The starting design is a helical minibinder of 79 residues that lays its first and third helices against the damage-inducible protein DinB from Candidatus Thorarchaeota.

Target sequence: MVYELLRDAVRRHLDETMPLIEQLRDVDIMSKPISEGREIGEVVLHLIRSLEYYMRGIVESFWEPLPYTLETYNTPEAIIQLAENVFKKVSEYMYFVRLINLKEIFDSFNRSATSAEIILEMLEHSVHHRGQITVYYRLLGIPPKSISYII

Starting binder: SEEEEKKEVIEEAMEVAKEAYKDIRKEDKKVDKKELDEMYKKVKEIAEENMNDPKVSIEEAMTRIMKEIKEMVKAEKEN

Co-folded model of the target and the binder:
């Protein structure tokens, strides 16, 4: 079933990503390893922010920006605590995707994108930035935590 | 049919509750089987009441059901 596939993919993504976020303790979060790029702390905050943005948008129909910026979350511990809170919210939002999928069936053909497509885009976006984070750690001399692949 | 749609909504609402409380029970061992059964009964009642309300559409009923389940899950995690 599509729901179970997406639920399991999201859960696995969150579990694999948290250890990488926790490695912020080992770096200066204001570091810009690539001269024209963002701070590593901002890349991590962008990843965290986008997960809640997509899931809240799907479940609550509320697409406002989230104010998770380095100005507010300016220590590794603040960012890690935010990640813990957001990942919990994302996991809880996933429970309701079953009912949202059913609503989409009942409302047939009136939407430009399904919740399943949006969740897939969320995962693609988040994996992209997770890849950026692992490269940033290597440039800073920190070996990134391993990511477990199904194969 | 309308009755088949109501049945599907109630069944999916129960699956939402089962997943949420399964995760809560893994994190908080104080939630026993009797408490779980009472919560599942309450979710079923909420779903039936909203789906049988003649003043609301199926879409509005489903939105209300999701909101009420979210509030129940939040309250259980805070206890």
């Amino acid at each position: 079933m599509v729901y179970e596939l997406l639920r399991d993919a999201v859960r696995r993504h969150l579990d694999e990503t948290m250890p990488l976020i926790e490695q912020l303790r080992d770096v200066d979060i204001m570091s810009k390893p690539i001269s024209e790029g963002r701070e590593i702390g901002e890349v991590v905050l962008h990843l965290i922010r986008s997960l809640e943005y997509y899931m809240r948008g799907i479940v609550e129909s509320f697409w406002e920006p989230l104010p998770y910026t380095l100005e507010t979350y300016n220590t590794p511990e603040a960012i890690i605590q935010l990640a813990e809170n957001v990942f919990k919210k994302v996991s809880e939002y996933m429970y309701f995707v079953r009912l949202i999928n059913l609503k989409e069936i009942f409302d047939s053909f009136n939407r430009s994108a399904t919740s399943a497509e949006i969740i897939l885009e969320m995962l693609e976006h988040s994996v992209h930035h997770r890849g950026q984070i692992t490269v940033y750690y290597r440039l800073l001399g920190i070996p990134p935590k391993s990511i477990s692949y199904i194969i | 049919s309308e009755e088949e749609e109501k049945k599907e909504v109630i069944e999916e609402a129960m699956e939402v509750a089962k997943e949420a409380y399964k995760d809560i029970r893994k994190e908080d061992k104080k939630v026993d089987k009797k408490e779980l059964d009472e919560m599942y009964k309450k979710v079923k009642e909420i779903a039936e009441e909203n789906m049988n309300d003649p003043k609301v559409s199926i879409e509005e009923a489903m939105t209300r059901i999701m909101k009420e389940i979210k509030e129940m899950v939040k309250a259980e995690k805070e206890n």

Binder residues Val9, Val16, Met62 and Met66 cover a largely hydrophobic stretch of the target comprising Tyr95, Phe96, Leu99, Ile100, Leu102 and Phe106. Alongside it, binder Glu12, Glu19 and Asp23 form salt bridges with target arginines. All structures, and every gain, loss or preservation of binding, are computed rather than measured. Each round makes substitutions in the parent, the best binder so far, and is compared with it.

For E5Y, V9R and K77Y, the model reports greatly impaired binding, and the variant cannot be placed reliably. In the parent, Glu5 and Val9 rest on target Phe106, while Lys77 pairs with target Glu92. Introducing a charge beside the hydrophobic stretch and removing a salt bridge may both contribute.

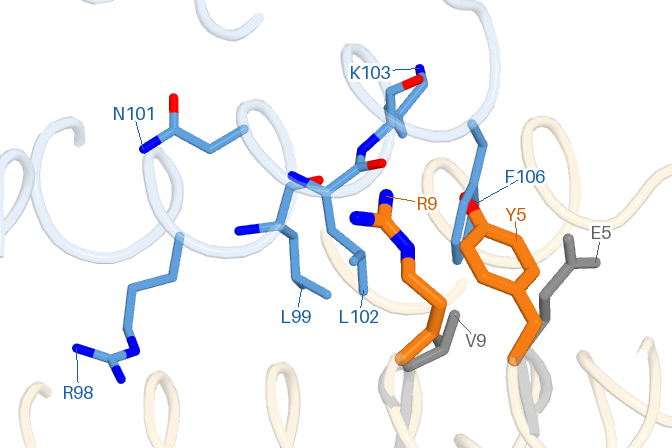
V9R and E5Y, laid onto the parent's pose near target Leu102 and Phe106, with old side chains gray, new ones orange and target residues blue. These views use one predicted model apiece and draw its polar contacts as dashes; the text goes by what most predictions agree on, which may be fewer bonds.

Applied to the starting binder, M62I, M66I and K70M are predicted to benefit binding. Both isoleucines keep the methionines' target partners: Leu99, Leu102, Lys103 and Phe106 for position 62, and Phe96, Leu99 and Ile100 for position 66. Binder Met70 retains target Phe96 and adds Glu60. Stiffer side chains and a less polar neighbour for Phe96 plausibly help, although their effects cannot be separated. This variant becomes the parent.

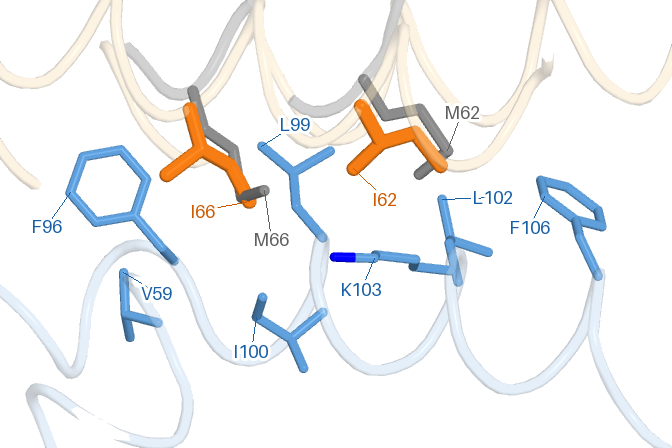
M62I and M66I against target Phe96, Leu99, Ile100 and Phe106.

The expected outcome of A20H, I69V and K77Y is a loss of binding. Binder His20 and Val69 still meet target Tyr95 and Phe96, respectively, but Tyr77 gives up the salt bridge to target Glu92 and finds no lasting partner. That missing charge pair is one likely cost.

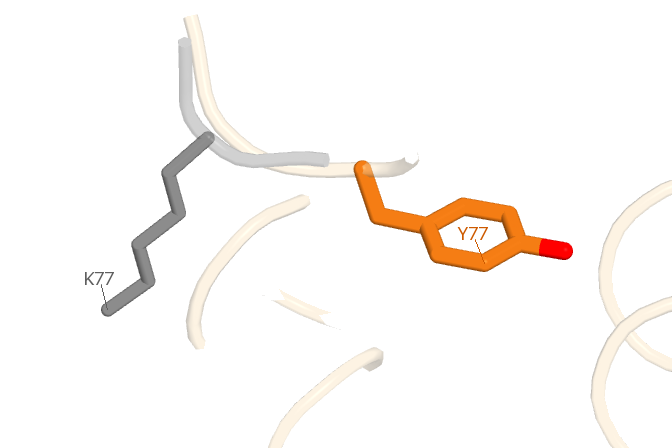
K77Y, with the parent laid onto the new pose and no target residue close enough to draw.

Modelling E8F, I62Q and M70V gives severely impaired binding and no dependable arrangement of the complex. The parent's Ile62 sits among target Leu99, Leu102 and Phe106, where a glutamine amide would probably lack hydrogen-bond partners.

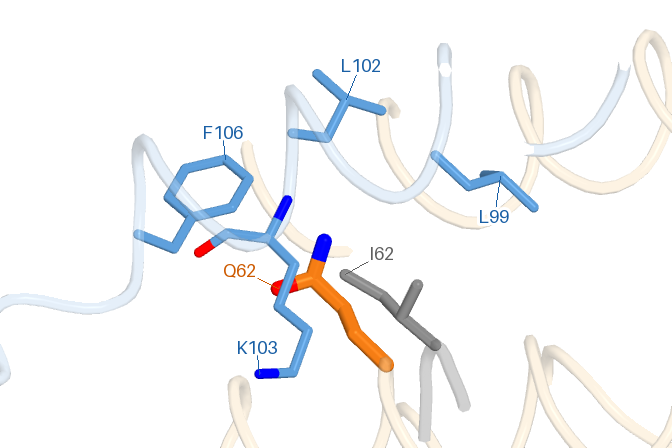
I62Q among target Leu99, Leu102, Lys103 and Phe106.

In the next round, V16F, E19I and I58L are predicted to be highly detrimental, leaving the binder's position unresolved. Phenylalanine may be too large for the space that binder Val16 fills between target Tyr95, Phe96 and Leu99, and Ile19 cannot keep the salt bridge to target Arg7.

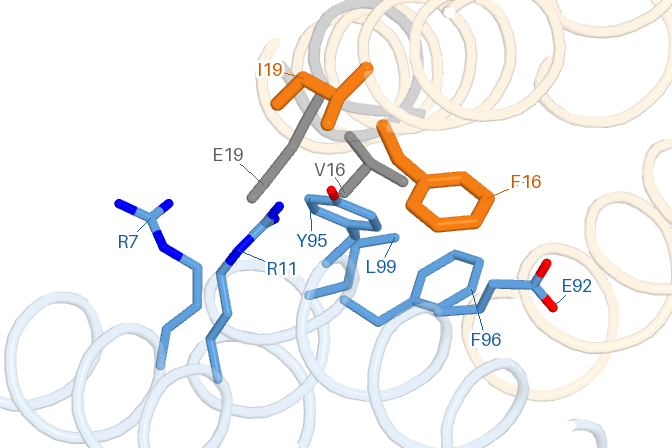
V16F and E19I near target Arg7, Tyr95, Phe96 and Leu99.

The computed result of E5L, E45K and T63D is weaker binding. Binder Leu5 adds target Leu102, Asp63 turns a hydrogen bond with target Lys103 into a salt bridge, and Lys45 stays off the interface. These contacts look favourable and explain the result poorly, although binder Ile62 does lose target Phe106.

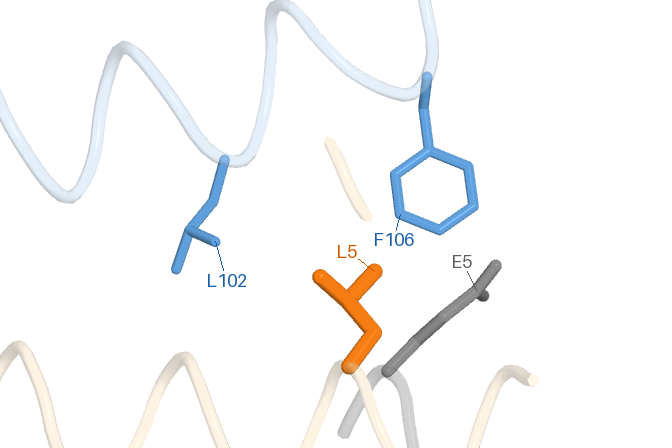
E5L beside target Leu102 and Phe106.

For V9L, I62F and I66L, the model returns much poorer binding without a trustworthy pose. The parent's two isoleucines both lie against target Leu99, which Val9 only grazes. Enlarging positions 9 and 62 together could overcrowd this region.

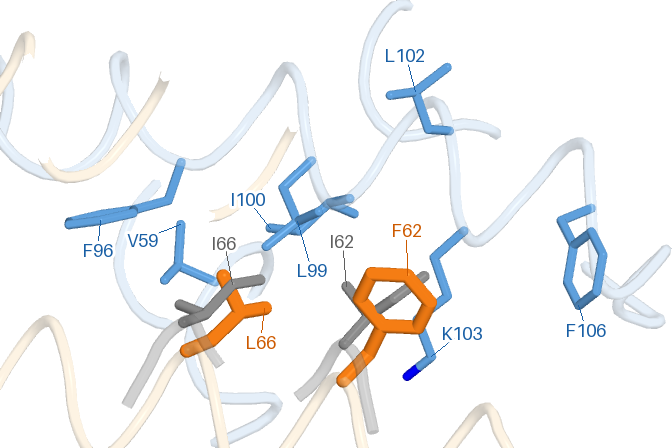
I62F and I66L near target Phe96, Leu99 and Phe106.

Together, A13M, V16I and K18E are predicted to harm binding substantially. Binder Met13 presses on target Leu99, which alanine scarcely reached, and Ile16 exchanges target Phe96 for Arg98. Binder Glu18 makes no stable contact. The added bulk may displace the first helix, as binder Asp23 also stops resting against target Tyr95.

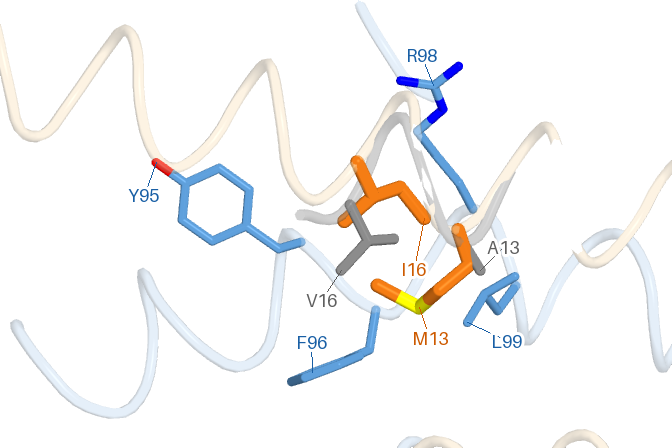
V16I and A13M beside target Tyr95, Phe96, Arg98 and Leu99.

The modelled outcome of V9M, A20K and I62V is a large loss of binding, with no reliable placement. Lysine brings length and charge where the parent's small Ala20 meets target Tyr95, while valine may underfill the site of binder Ile62.

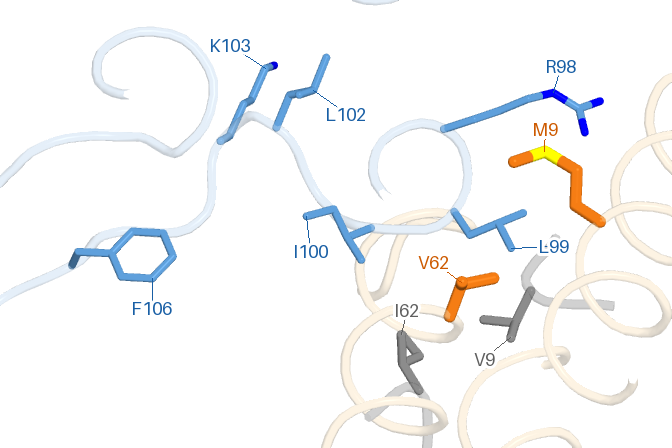
I62V and V9M near target Leu99, Leu102 and Phe106.

Model output for V16I, E19I and M70L shows essentially unaltered binding. Binder Ile16 and Leu70 keep their predecessors' partners, and Ile19 stays on target Tyr95 while losing Arg7. That salt bridge therefore seems dispensable, and the earlier losses involving V16I or E19I probably depend on the accompanying substitutions. The parent is retained.

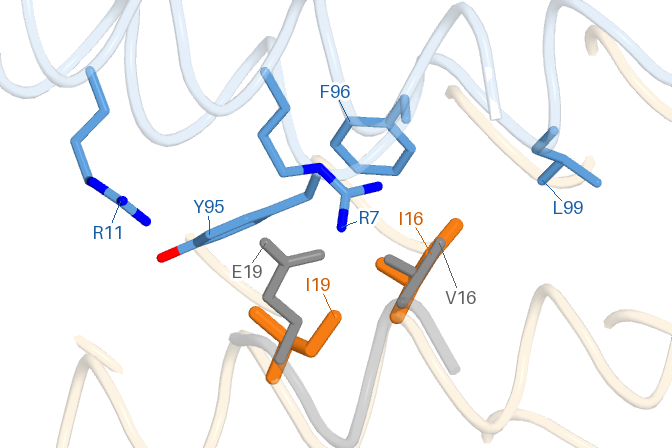
V16I and E19I with target Arg7, Tyr95, Phe96 and Leu99.

Applied to this parent, E19F, E59Q and T63W are predicted to be strongly detrimental. Binder Phe19 keeps target Tyr95 but not Arg7, and Gln59 removes a like-charge approach to target Asp107. Binder Trp63 forfeits the hydrogen bond to target Lys103 and only brushes the surface, suggesting that its ring finds no useful pocket.

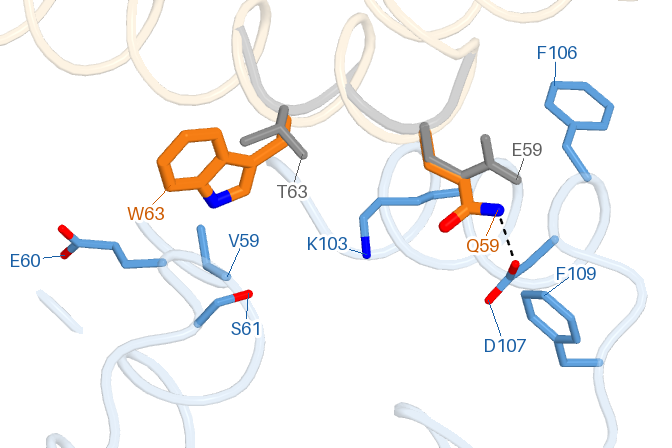
E59Q and T63W near target Val59, Glu60, Lys103 and Asp107.

The expected outcome of M39F, E59D and M70R is no real change in binding. Binder Asp59 and Arg70 gain salt bridges to target Lys103 and Glu60, respectively, while Phe39 lies outside the interface. Exposed charge pairs often yield little, and binder Ile62 loses target Phe106, perhaps cancelling any benefit. The parent again stands.

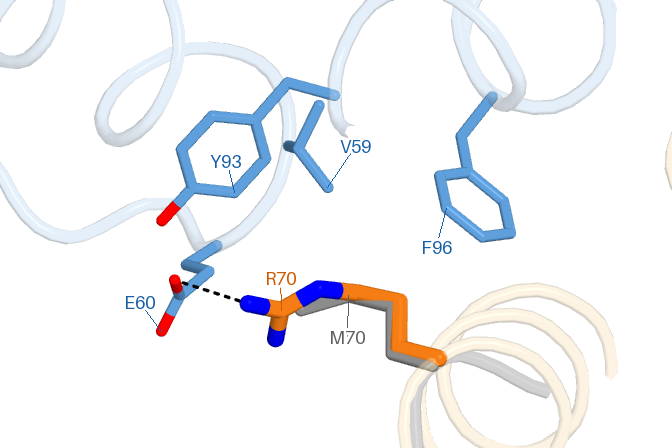
M70R beside target Glu60 and Phe96.

For K29P, K41A and V73I, the model indicates improved binding. Binder Ile73 reaches target Tyr95, whereas the shorter valine had no lasting contact. This is the most direct explanation, though Pro29 in a loop and Ala41 in the second helix could act through the binder's fold. All three are carried forward.

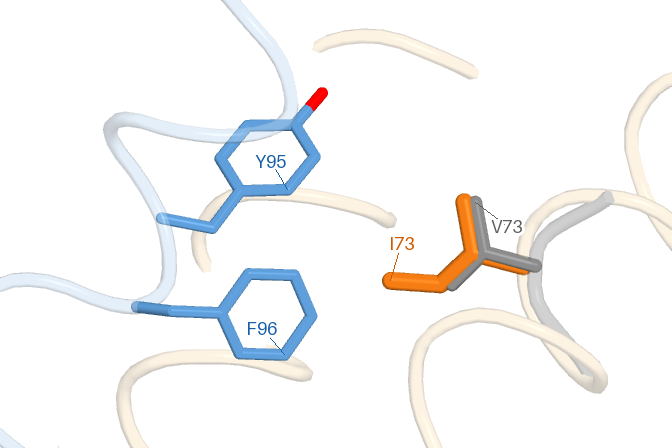
V73I beside target Tyr95 and Phe96.

On the new parent, I58V, I62K and M70K are predicted to be very damaging to binding. Binder Val58 lets go of target Phe106, and Lys62 keeps only a glancing contact with target Leu99, consistent with a charge being excluded from a hydrophobic site. A salt bridge from binder Lys70 to target Glu60 evidently does not compensate.

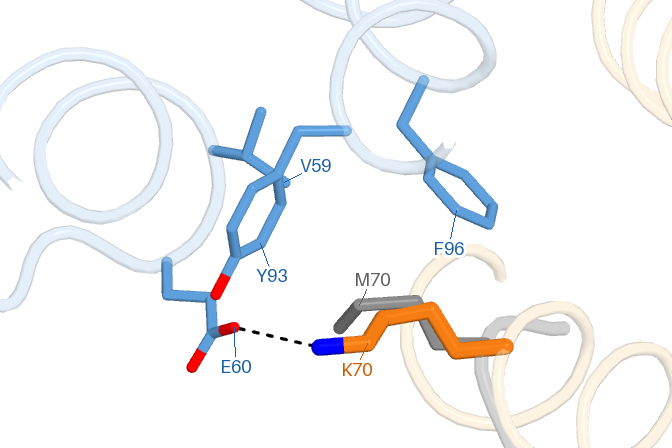
M70K near target Val59, Glu60, Tyr93 and Phe96.

The computed consequence of E5W, A13V and I62V is a steep loss of binding. Binder Trp5 adds target Leu102 and Val13 settles against target Leu99, but Val62 retains only target Lys103. Losing the isoleucine's hydrophobic partners probably matters, whether through the shorter side chain or through crowding nearby.

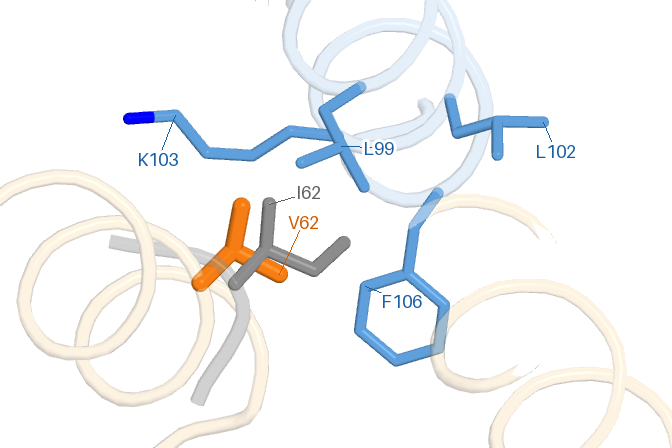
I62V with target Leu99, Leu102, Lys103 and Phe106.

Modelling L36K, T63D and I66R yields improved binding. Binder Arg66 leaves target Leu99 but lies along Val59, Phe96 and Ile100, presumably using its aliphatic stem. Binder Asp63 forms a salt bridge with target Lys103, Val9 and Ile62 gain hydrophobic contacts, and Lys36 remains off the interface. Since T63D also appeared in a losing round, its bridge alone does not ensure a gain. This variant becomes the parent.

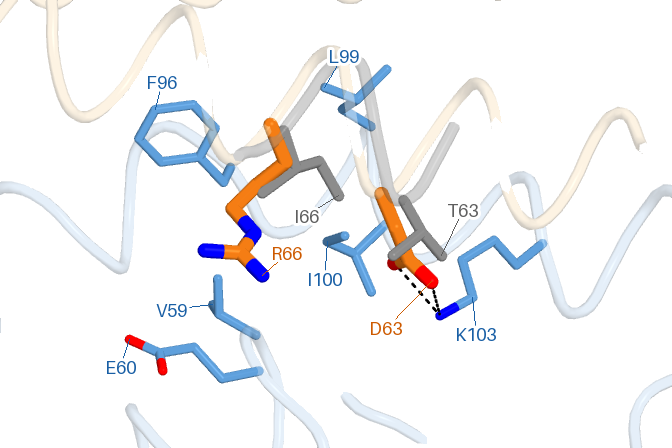
I66R and T63D near target Val59, Phe96, Ile100 and Lys103.

Introduced together, V16Y, A20M and I58N are predicted to weaken binding sharply, and no convincing pose emerges. The parent's Val16 and Ala20 both abut target Tyr95, so larger residues may hold the helix away. Asparagine also offers target Phe106 a more polar partner than binder Ile58 does.

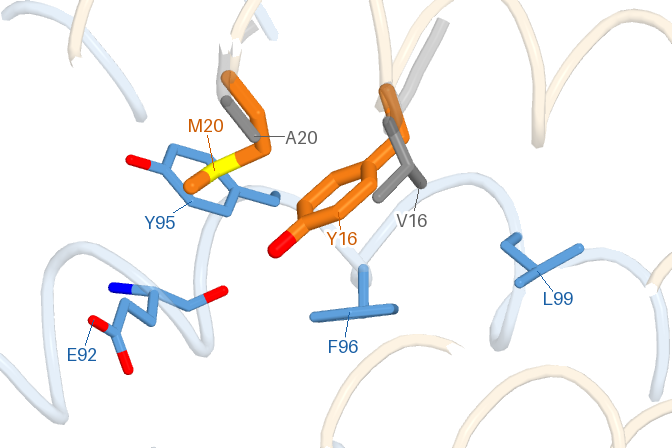
V16Y and A20M, laid onto the parent's pose near target Tyr95, Phe96 and Leu99.

The predicted outcome of E12F, I73V and K74N is a large loss of binding. Binder Phe12 keeps the glutamate's neighbours but loses the salt bridge to target Arg98, and Val73 no longer reaches target Tyr95. Binder Asn74 remains marginal, while Asp23 loses its pairing with target Arg11. The result supports a role for binder Ile73 without isolating it.

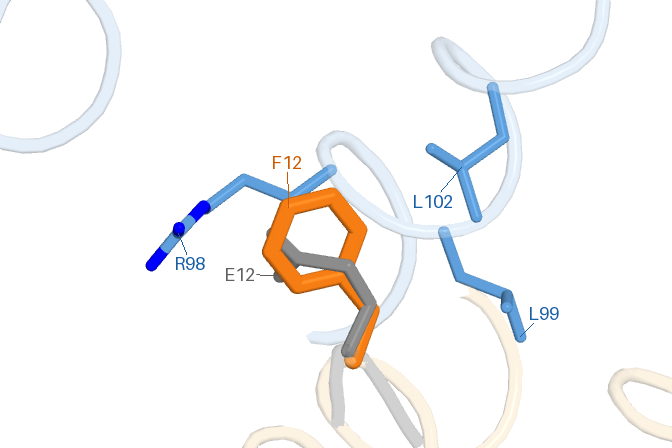
E12F against target Arg98, Leu99 and Leu102.

The best design carries K29P, L36K, K41A, M62I, T63D, M66R (by way of isoleucine), K70M and V73I. It is predicted to bind far better than the starting design, with a confidently modelled interface.

Final binder: SEEEEKKEVIEEAMEVAKEAYKDIRKEDPKVDKKEKDEMYAKVKEIAEENMNDPKVSIEEAIDRIRKEIMEMIKAEKEN

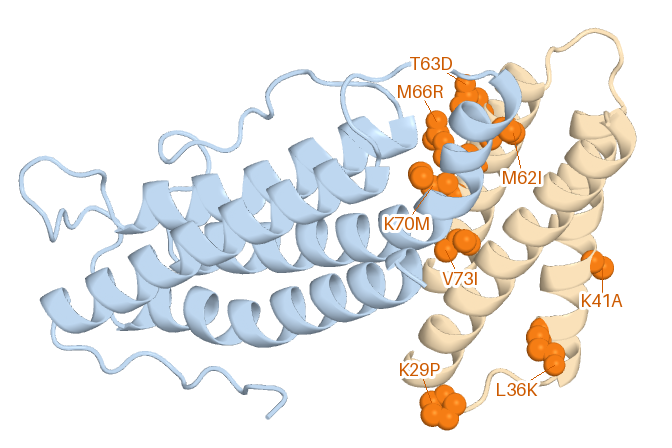
The final complex, with the target pale blue, the binder pale orange and side chains that differ from the start as orange spheres.

The predictions favour a binder that fits closely over the target's hydrophobic stretch from Tyr95 to Phe106, although grouped substitutions make each positional preference an inference. At the centre they favour isoleucine at binder position 62, valine at 9, valine or isoleucine at 16, and alanine at 13 and 20. Isoleucines at 58 and 73 cover target Phe106 and Tyr95, respectively. Around target Phe96, side chains with substantial aliphatic surface suit the binder: arginine or isoleucine at 66, and methionine, leucine or arginine at 70.

At the rim, the favoured design pairs binder Glu12, Asp23, Asp63 and Lys77 with target Arg98, Arg11, Lys103 and Glu92, respectively, whereas the bridge from binder Glu19 appears optional. The predictions argue against polar, aromatic or shorter residues at 62, aromatics at 16, added bulk at 9, 13 or 20, and tyrosine at 77. They also suggest that extra salt bridges do not repay lost hydrophobic contact at the centre.